An arginine, long and positively charged, marks one end of a helical patch on the antibiotic biosynthesis monooxygenase from a Chloroflexota bacterium. That protein, possibly represented here by a single domain, is the target, and the binder is a nanobody (VHH) of 113 residues. All structures and binding effects below are computed, and none has been measured.

Target sequence: MAAQIVRVWGGFGTNDGVDRYCLEHFSNSVLPHLRSIDGFVEVKVMTRQSLGETEVVVATTWDSIESVKAFAGDDYEKAVVEPIVGQLLSRFDDRVAHFRVAVAASRAAT

Starting nanobody: QVQLQESGGGLVQPGGSLRLSCAASGTIFSEKAMGWYRQAPGKERELVASIDVGGLGMYAESVEGRFTISRDNVKNTLYLQMNSLKPEDTAMYYCRDFTTKSWGQGTQVTVSS

Backbone model:
Amino acid sequence: MAAQIVRVWGGFGTNDGVDRYCLEHFSNSVLPHLRSIDGFVEVKVMTRQSLGETEVVVATTWDSIESVKAFAGDDYEKAVVEPIVGQLLSRFDDRVAHFRVAVAASRAAT
Amino acid sequence: QVQLQESGGGLVQPGGSLRLSCAASGTIFSEKAMGWYRQAPGKERELVASIDVGGLGMYAESVEGRFTISRDNVKNTLYLQMNSLKPEDTAMYYCRDFTTKSWGQGTQVTVSS
């Protein structure tokens, strides 16, 4: 089986801007779009405080690079960013890192 | 046109609980992502919780672990269960779908010793 792919995108904003990204924009637009693509596996949206700003990182997991291309197009390293994001975040990635999953482990089932 | 009616607010002691309701009237409640907002005196409205069409709840850091958003698509009702309430949770609470620009009258939550 081909290894899963993790696509990592990030940005920075005020706490309010990042909250609106995560709660409003993500739930209303990003998540429905991701769920519509065959081969989408999961997403984690992560935040942390940075000096003077809040950082957000979106890590999406895919069954294959072909699934990523179905989401992002043939130039799949280009970020898929809706115009509203420029109103919510002060800066964000225009190119996206992709990682092949080499090891995945979880705690034992109970 | 969607109309939203909030209820369930009141006066409660710190550490107490309240359950807010938002009755929706309109054609397609089940197809809408929804949110709860709050506004304290002298502050801007803030989004505290959202829920997608599939029922996944998402929360602002200030309420995570204490508040639970849920929906009942049969009754066209959105809920906010608020536990471990603190004085800083005192605010007028509003529900909203993310596409409507109008606000209801809200329901007042007051947390005071």
């Amino acid at each position: 089986m081909a290894a899963q792919i993790v696509r990592v995108w990030g940005g920075f904003g005020t706490n309010d801007g990042v909250d609106r990204y995560c709660l409003e924009h993500f739930s209303n637009s990003v998540l429905p779009h991701l769920r519509s693509i065959d081969g989408f596996v999961e997403v984690k949206v992560m935040t942390r405080q940075s000096l003077g700003e809040t950082e957000v990182v979106v890590a999406t997991t895919w069954d294959s690079i072909e699934s990523v291309k179905a989401f992002a197009g043939d130039d799949y390293e280009k970020a898929v960013v809706e115009p509203i994001v420029g109103q919510l975040l002060s800066r964000f990635d225009d190119r996206v890192a992709h990682f092949r999953v080499a090891v995945a482990a979880s705690r034992a089932a109970t | 046109q969607v109309q939203l009616q909030e209820s369930g607010g009141g006066l409660v002691q710190p550490g107490g609980s309240l359950r807010l309701s938002c009755a929706a009237s309109g054609t397609i409640f089940s197809e809408k992502a929804m949110g709860w907002y709050r506004q304290a005196p002298g502050k801007e409205r803030e989004l505290v919780a959202s829920i997608d069409v599939g029922g996944l709840g998402m929360y602002a850091e200030s309420v995570e672990g204490r508040f639970t958003i849920s929906r009942d698509n049969v009754k066209n009702t959105l809920y906010l269960q608020m536990n471990s309430l603190k004085p800083e949770d005192t605010a007028m609470y509003y529900c909203r779908d993310f596409t409507t620009k109008s606000w209801g009258q809200g329901t007042q939550v007051t947390v005071s010793s």

Numbering is sequential along each chain and follows no antibody scheme. The arginine is the target's Arg35, and the patch also includes Leu23, Glu24, Ser27, Asn28 and Leu31. Each step makes one or more replacements in the parent, the best design so far, and is compared with it. The starting nanobody has no reliably modelled position on the target, so its contacts cannot be assigned.

Step 1 combines L56Y and Y59F in CDR2 with F98L in CDR3, and the variant ranks lower than the parent. Position 56 gains an aromatic ring, 59 loses a hydroxyl and 98 loses its ring. Neither design settles into a dependable binding mode, so contacts cannot explain the difference. The parent is kept.

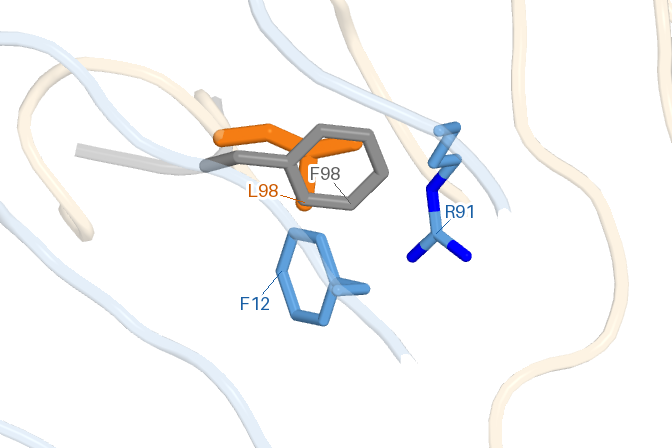
F98L near target Phe12 and Arg91, with the old binder laid onto the new pose; the old side chain is gray, the new one orange and the target's residues blue. Only one of the repeated predictions is pictured each time, with dashes for its possible hydrogen bonds; the text follows the consensus of the predictions, so the two can differ.

Step 2 makes D52E, Y59L and F98Y, which together are predicted to be damaging. They lengthen an acidic side chain in CDR2, remove the ring at 59 and add a hydroxyl at 98. The placement on the target remains uncertain, and no single replacement can be blamed. The set is dropped.

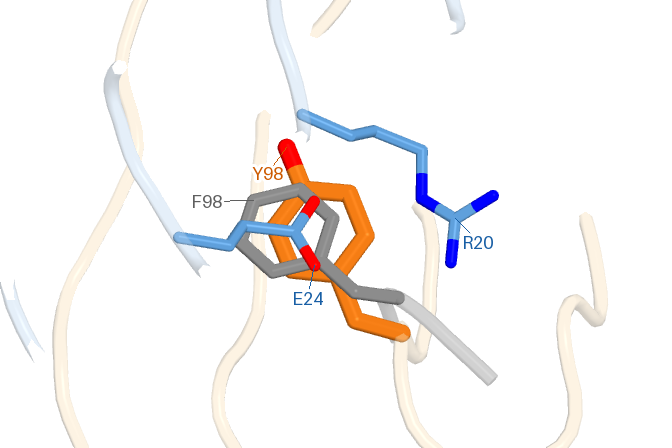
F98Y near target Arg20 and Glu24, with the old binder laid onto the new pose.

In step 3, S50N and Y59K weaken the modelled interaction. Both lie in CDR2, where a small hydroxyl side chain becomes a larger amide and an aromatic one becomes flexible and positive. There are no trustworthy contacts to compare, and the parent stays.

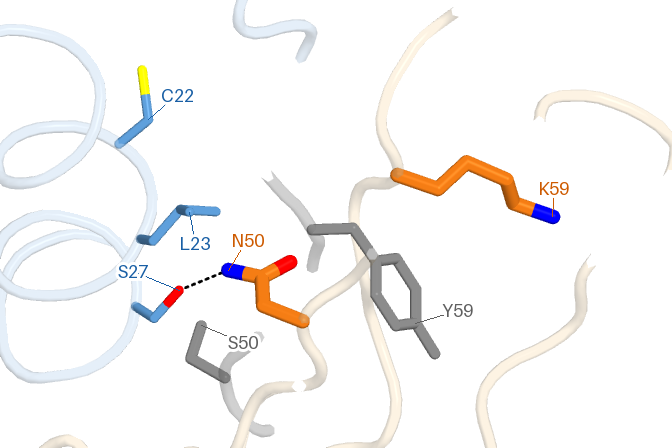
S50N and Y59K with target Cys22, Leu23 and Ser27.

Step 4 tries F98W alone, and predicted affinity falls. Tryptophan keeps this CDR3 position aromatic while making it bulkier. The extra surface does not give the nanobody a definite place on the target, and Phe98 is retained.

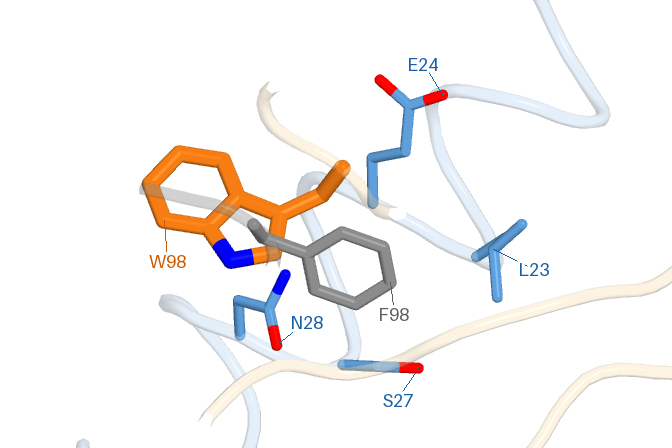
F98W with target Leu23, Glu24, Ser27 and Asn28.

With M58A in step 5, the design ranks lower. Alanine removes most of a long, flexible, nonpolar side chain from CDR2. The methionine may offer useful packing surface, although neither model is certain enough to show where. Met58 stays.

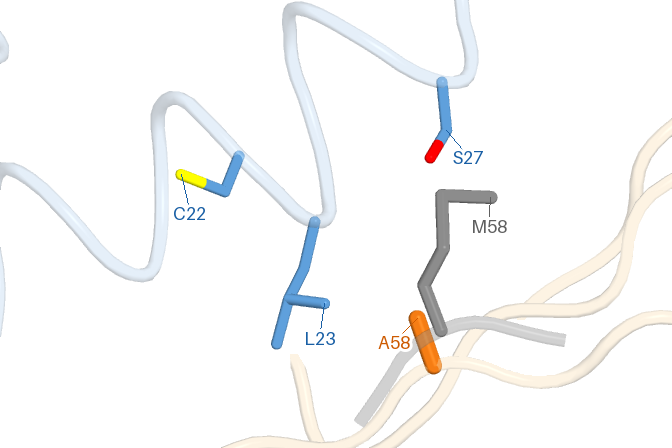
M58A with target Cys22, Leu23 and Ser27.

Step 6 brings in D52Y, L56F and F98Y, and the modelled interaction gets weaker. CDR2 gains aromatic rings and loses a negative charge, while CDR3 gains a hydroxyl. Large rings often anchor interfaces, but this combination leaves the binding mode unresolved and is discarded.

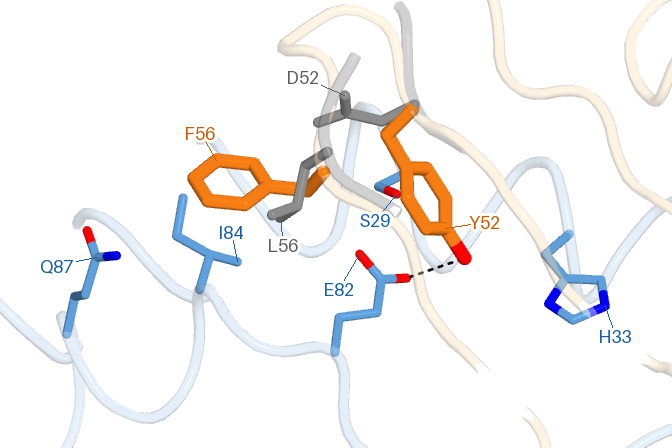
D52Y and L56F near target Ser29, His33, Glu82, Ile84 and Gln87, with the old binder laid onto the new pose.

F98G, in step 7, is predicted to be damaging. Glycine removes the side chain altogether and lets the CDR3 backbone move more freely. Either effect could matter, and the uncertain models cannot distinguish them. The parent is unchanged.

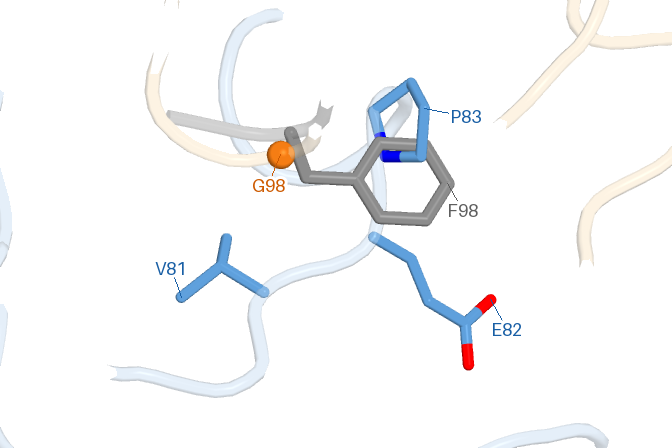
F98G near target Val81, Glu82 and Pro83, with the old binder laid onto the new pose.

Step 8 alters CDR2 with S50A, D52T and Y59E, and predicted affinity drops. Position 50 loses its hydroxyl, position 52 loses its charge, and an acid replaces the ring at 59. No reliable interface emerges to explain the result, and none of these is carried forward.

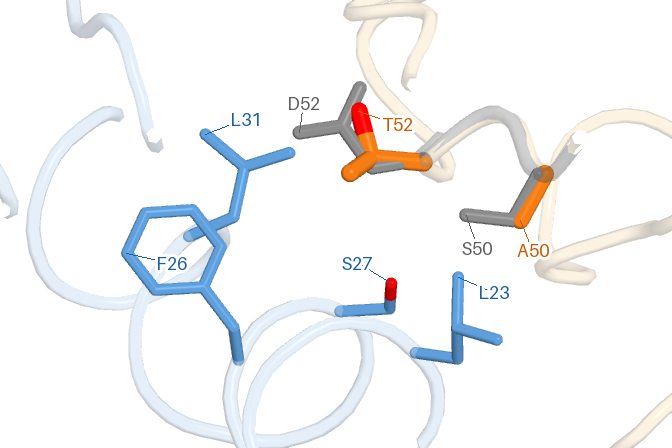
D52T and S50A near target Leu23, Phe26, Ser27 and Leu31, with the old binder laid onto the new pose.

Step 9 tests F98Y by itself, and it ranks lower. Without the companions it has in steps 2 and 6, the added hydroxyl is enough to set the design back, though no dependable contacts show why. In the starting nanobody, phenylalanine thus ranks above a larger ring, a more polar ring and no side chain at all, and it stays.

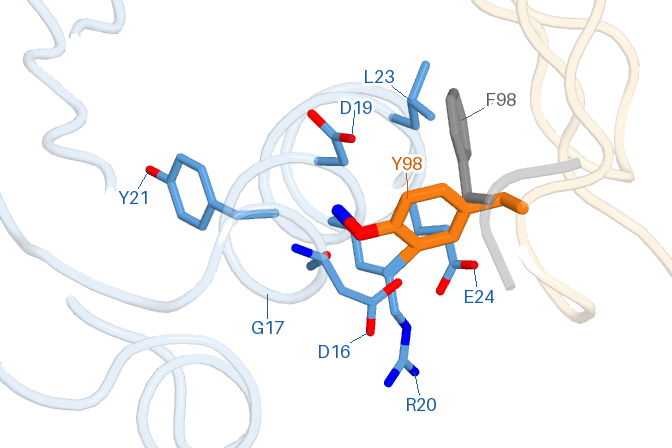
F98Y near target residues including Arg20, Leu23 and Glu24, with the old binder laid onto the new pose.

Step 10 joins G54E in CDR2 to R96K and T99K in CDR3, and the set is predicted to be advantageous. The nanobody now takes up a well-defined position on the helical patch. Its Glu54 lies against the target's Arg35, its Lys96 just grazes the target's Glu24, and its Lys99 makes no lasting contact. An acid beside an arginine is a sensible match and may help to fix the orientation, although the modelled contact is one of packing. Because the replacements arrive together, the gain cannot be assigned to any one of them. This design becomes the parent.

The defined interface also shows what some unchanged binder residues do. Asp52 forms a salt bridge with the target's Arg35 and rests on its Ser27. The nanobody's Ser50 hydrogen bonds to the backbone of the target's Leu23, and its Phe98 lies against the target's Glu24 and Asn28.

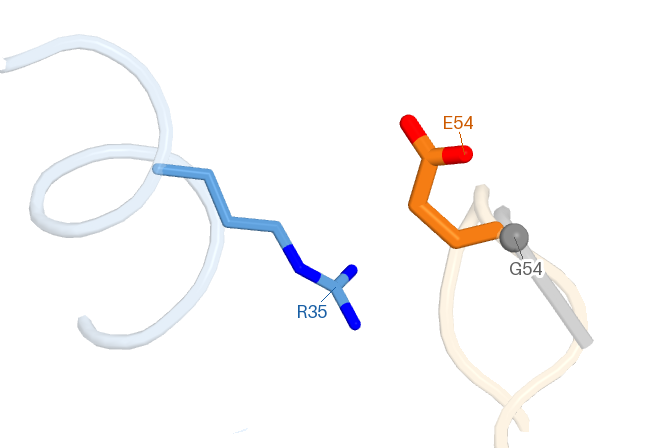
G54E with target Arg35.

Step 11 pairs E54A with F98N, and predicted affinity falls sharply. Alanine lacks the reach and charge that Glu54 brings to the target's Arg35. Asparagine is smaller and more polar than the Phe98 ring that covers the target's Glu24 and Asn28. The well-defined binding mode is lost, plausibly because both ends of the interface are disturbed at once, but their shares are unknown. The parent is kept.

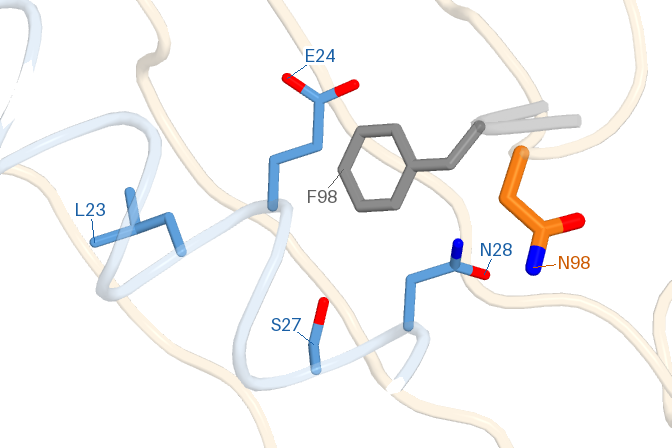
F98N with target Leu23, Glu24, Ser27 and Asn28, the variant laid onto the earlier design's pose.

Step 12 makes K32H, S50Q and F98N, and the modelled interaction gets much weaker. In the parent, Lys32 of CDR1 has no persistent contact with the target, whereas Ser50 both touches the target's Leu23 and hydrogen bonds to its backbone. Glutamine may be too long for such a close approach, and the ring at 98 is again missing. Those two replacements are the likelier causes, though neither is isolated. The variant can no longer be placed reliably and is dropped.

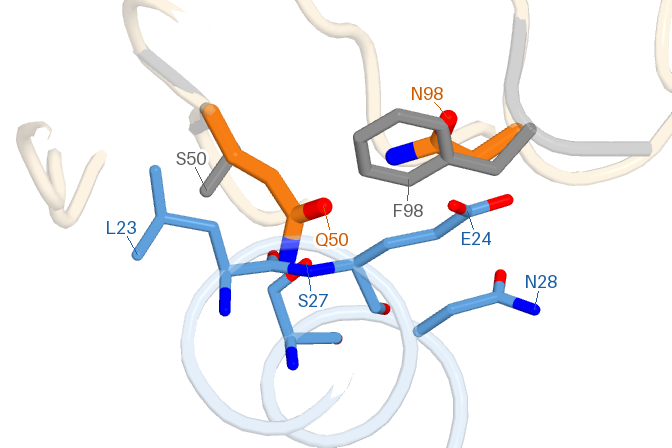
S50Q and F98N with target Leu23, Glu24, Ser27 and Asn28, the variant laid onto the earlier design's pose.

In step 13, Y59L with F98Y ranks far lower. The parent's Tyr59 only brushes the target's Leu23, while its Phe98 sits against Glu24 and Asn28, and the variant has no dependable contacts at all. Since F98Y alone also loses ground in step 9, the hydroxyl is a reasonable suspect, but a cost from Y59L cannot be excluded. Both original residues stay.

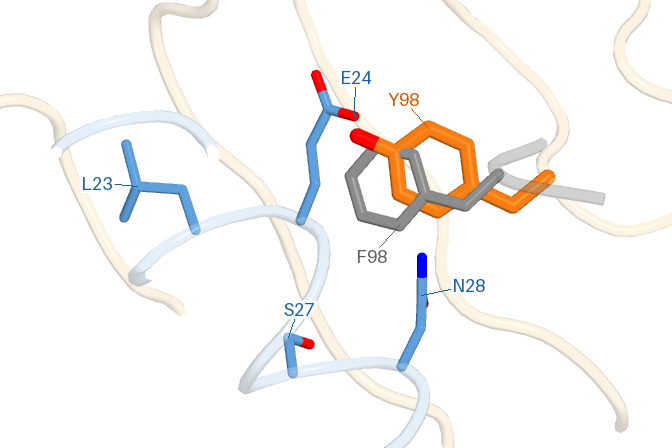
F98Y with target Leu23, Glu24, Ser27 and Asn28.

Step 14 makes the single replacement S50G, which is predicted to be severely damaging. The parent's Ser50 supplies a hydrogen bond and close packing at the target's Leu23, and with glycine the whole binding mode becomes uncertain. The loss probably reflects the missing side chain, perhaps along with a looser backbone. Asparagine, alanine and glutamine at this position also appear only in lower-ranking variants, which is consistent with a need for both small size and a hydroxyl. Ser50 is retained.

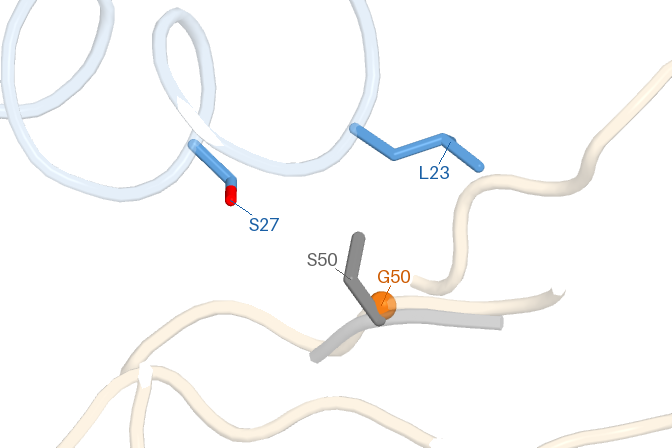
S50G with target Leu23 and Ser27.

With K96V in step 15, predicted affinity rises. The CDR3 lysine makes only glancing contact with the target's Glu24, and the valine has no steady contact with the target. Elsewhere, the binder's Met58 gains packing against the target's Leu31. The benefit therefore seems indirect: a compact, branched side chain may support the base of CDR3 or let the nanobody seat itself slightly differently. A positive charge near Glu24 is evidently not required at this position. Val96 is carried into the new parent.

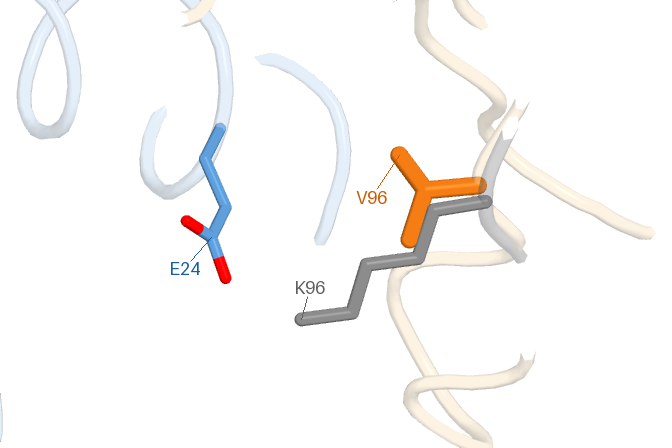
K96V with target Glu24.

Step 16 combines K32H and D52E, and the modelled interaction gets much stronger. Position 32 stays out of regular contact with the target, as either lysine or histidine. At 52, glutamate keeps the aspartate's salt bridge to the target's Arg35 and its packing on Ser27, and also reaches Leu31, which the binder's Met58 now ceases to touch. The extra methylene plausibly lets one side chain serve both the charged and the nonpolar parts of the site.

The contacts point toward D52E, but it is not tested alone, and His32 could contribute indirectly. Each replacement also appears in a lower-ranking combination, in step 2 or step 12, so a group's result says little about each member. Both are carried forward.

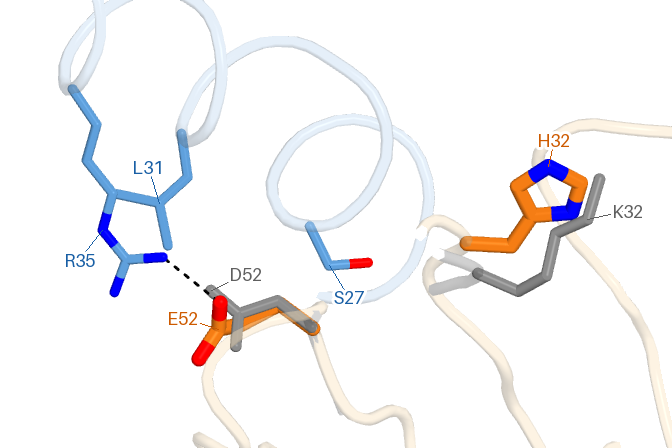
D52E and K32H with target Ser27, Leu31 and Arg35.

Step 17 introduces E52A and M58L, and the design ranks far lower. Alanine cannot form the salt bridge from Glu52 to the target's Arg35 and has little reach toward Ser27 and Leu31. Leucine is branched and shorter than Met58, so it may fit less well against the target's Leu23 and Ser27. The nanobody loses its defined placement. The missing salt bridge is a likely cause, but the two effects are not separated, and the parent stands.

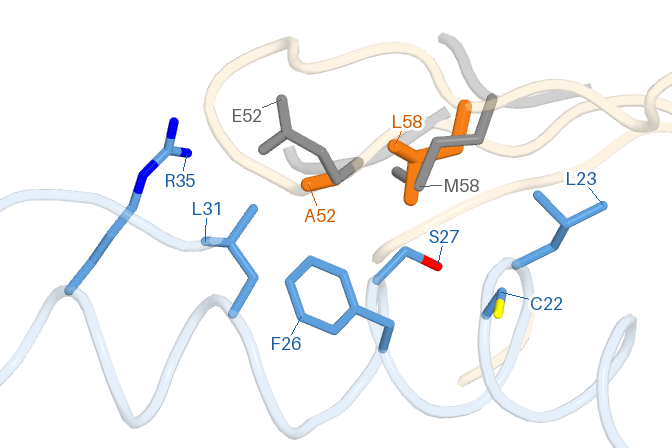
M58L and E52A with target residues including Leu23, Ser27, Leu31 and Arg35.

The best design overall comes from step 16. It carries K32H, D52E, G54E, K96V and T99K, ranks far higher than the starting nanobody, and has a confidently predicted interface.

Final nanobody: QVQLQESGGGLVQPGGSLRLSCAASGTIFSEHAMGWYRQAPGKERELVASIEVEGLGMYAESVEGRFTISRDNVKNTLYLQMNSLKPEDTAMYYCVDFKTKSWGQGTQVTVSS

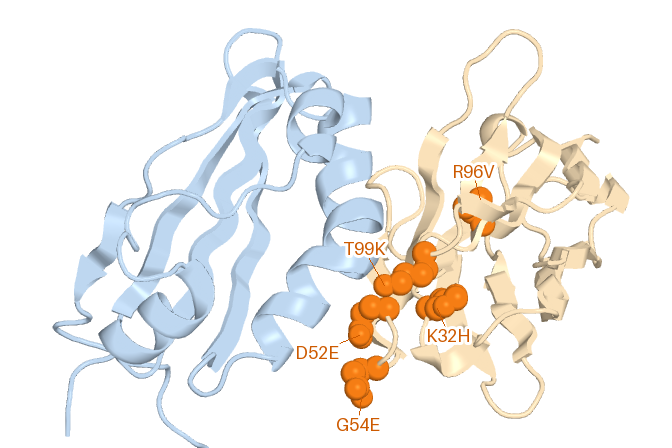
The whole final complex, with the target pale blue, the binder pale orange and the side chains that differ from the start as orange spheres.

Against this target, the predictions favor acidic CDR2 side chains facing Arg35. Glutamate at binder position 52 makes the salt bridge and also covers the target's Ser27 and Leu31, while glutamate at 54 lies against the same arginine. Around the target's Leu23, they favor a serine at 50 to hydrogen bond to the backbone and a flexible methionine at 58 for packing. Over the target's Glu24 and Asn28, they favor a plain phenylalanine ring at 98. Just outside the interface, valine at 96 ranks above lysine.

Three binder residues that are never varied complete the modelled interface. Ala33 in CDR1 rests on the target's Ser27 and Asn28, framework Tyr37 hydrogen bonds to its Glu24, and framework Leu47 lies against its Leu23 and Glu24.

The predictions argue against glycine at 50, alanine at 58, and tryptophan, tyrosine or glycine at 98, each of which ranks lower on its own. They also discourage trimming the acids at 52 and 54, enlarging Ser50 or putting asparagine at 98, although that evidence comes only from combined replacements.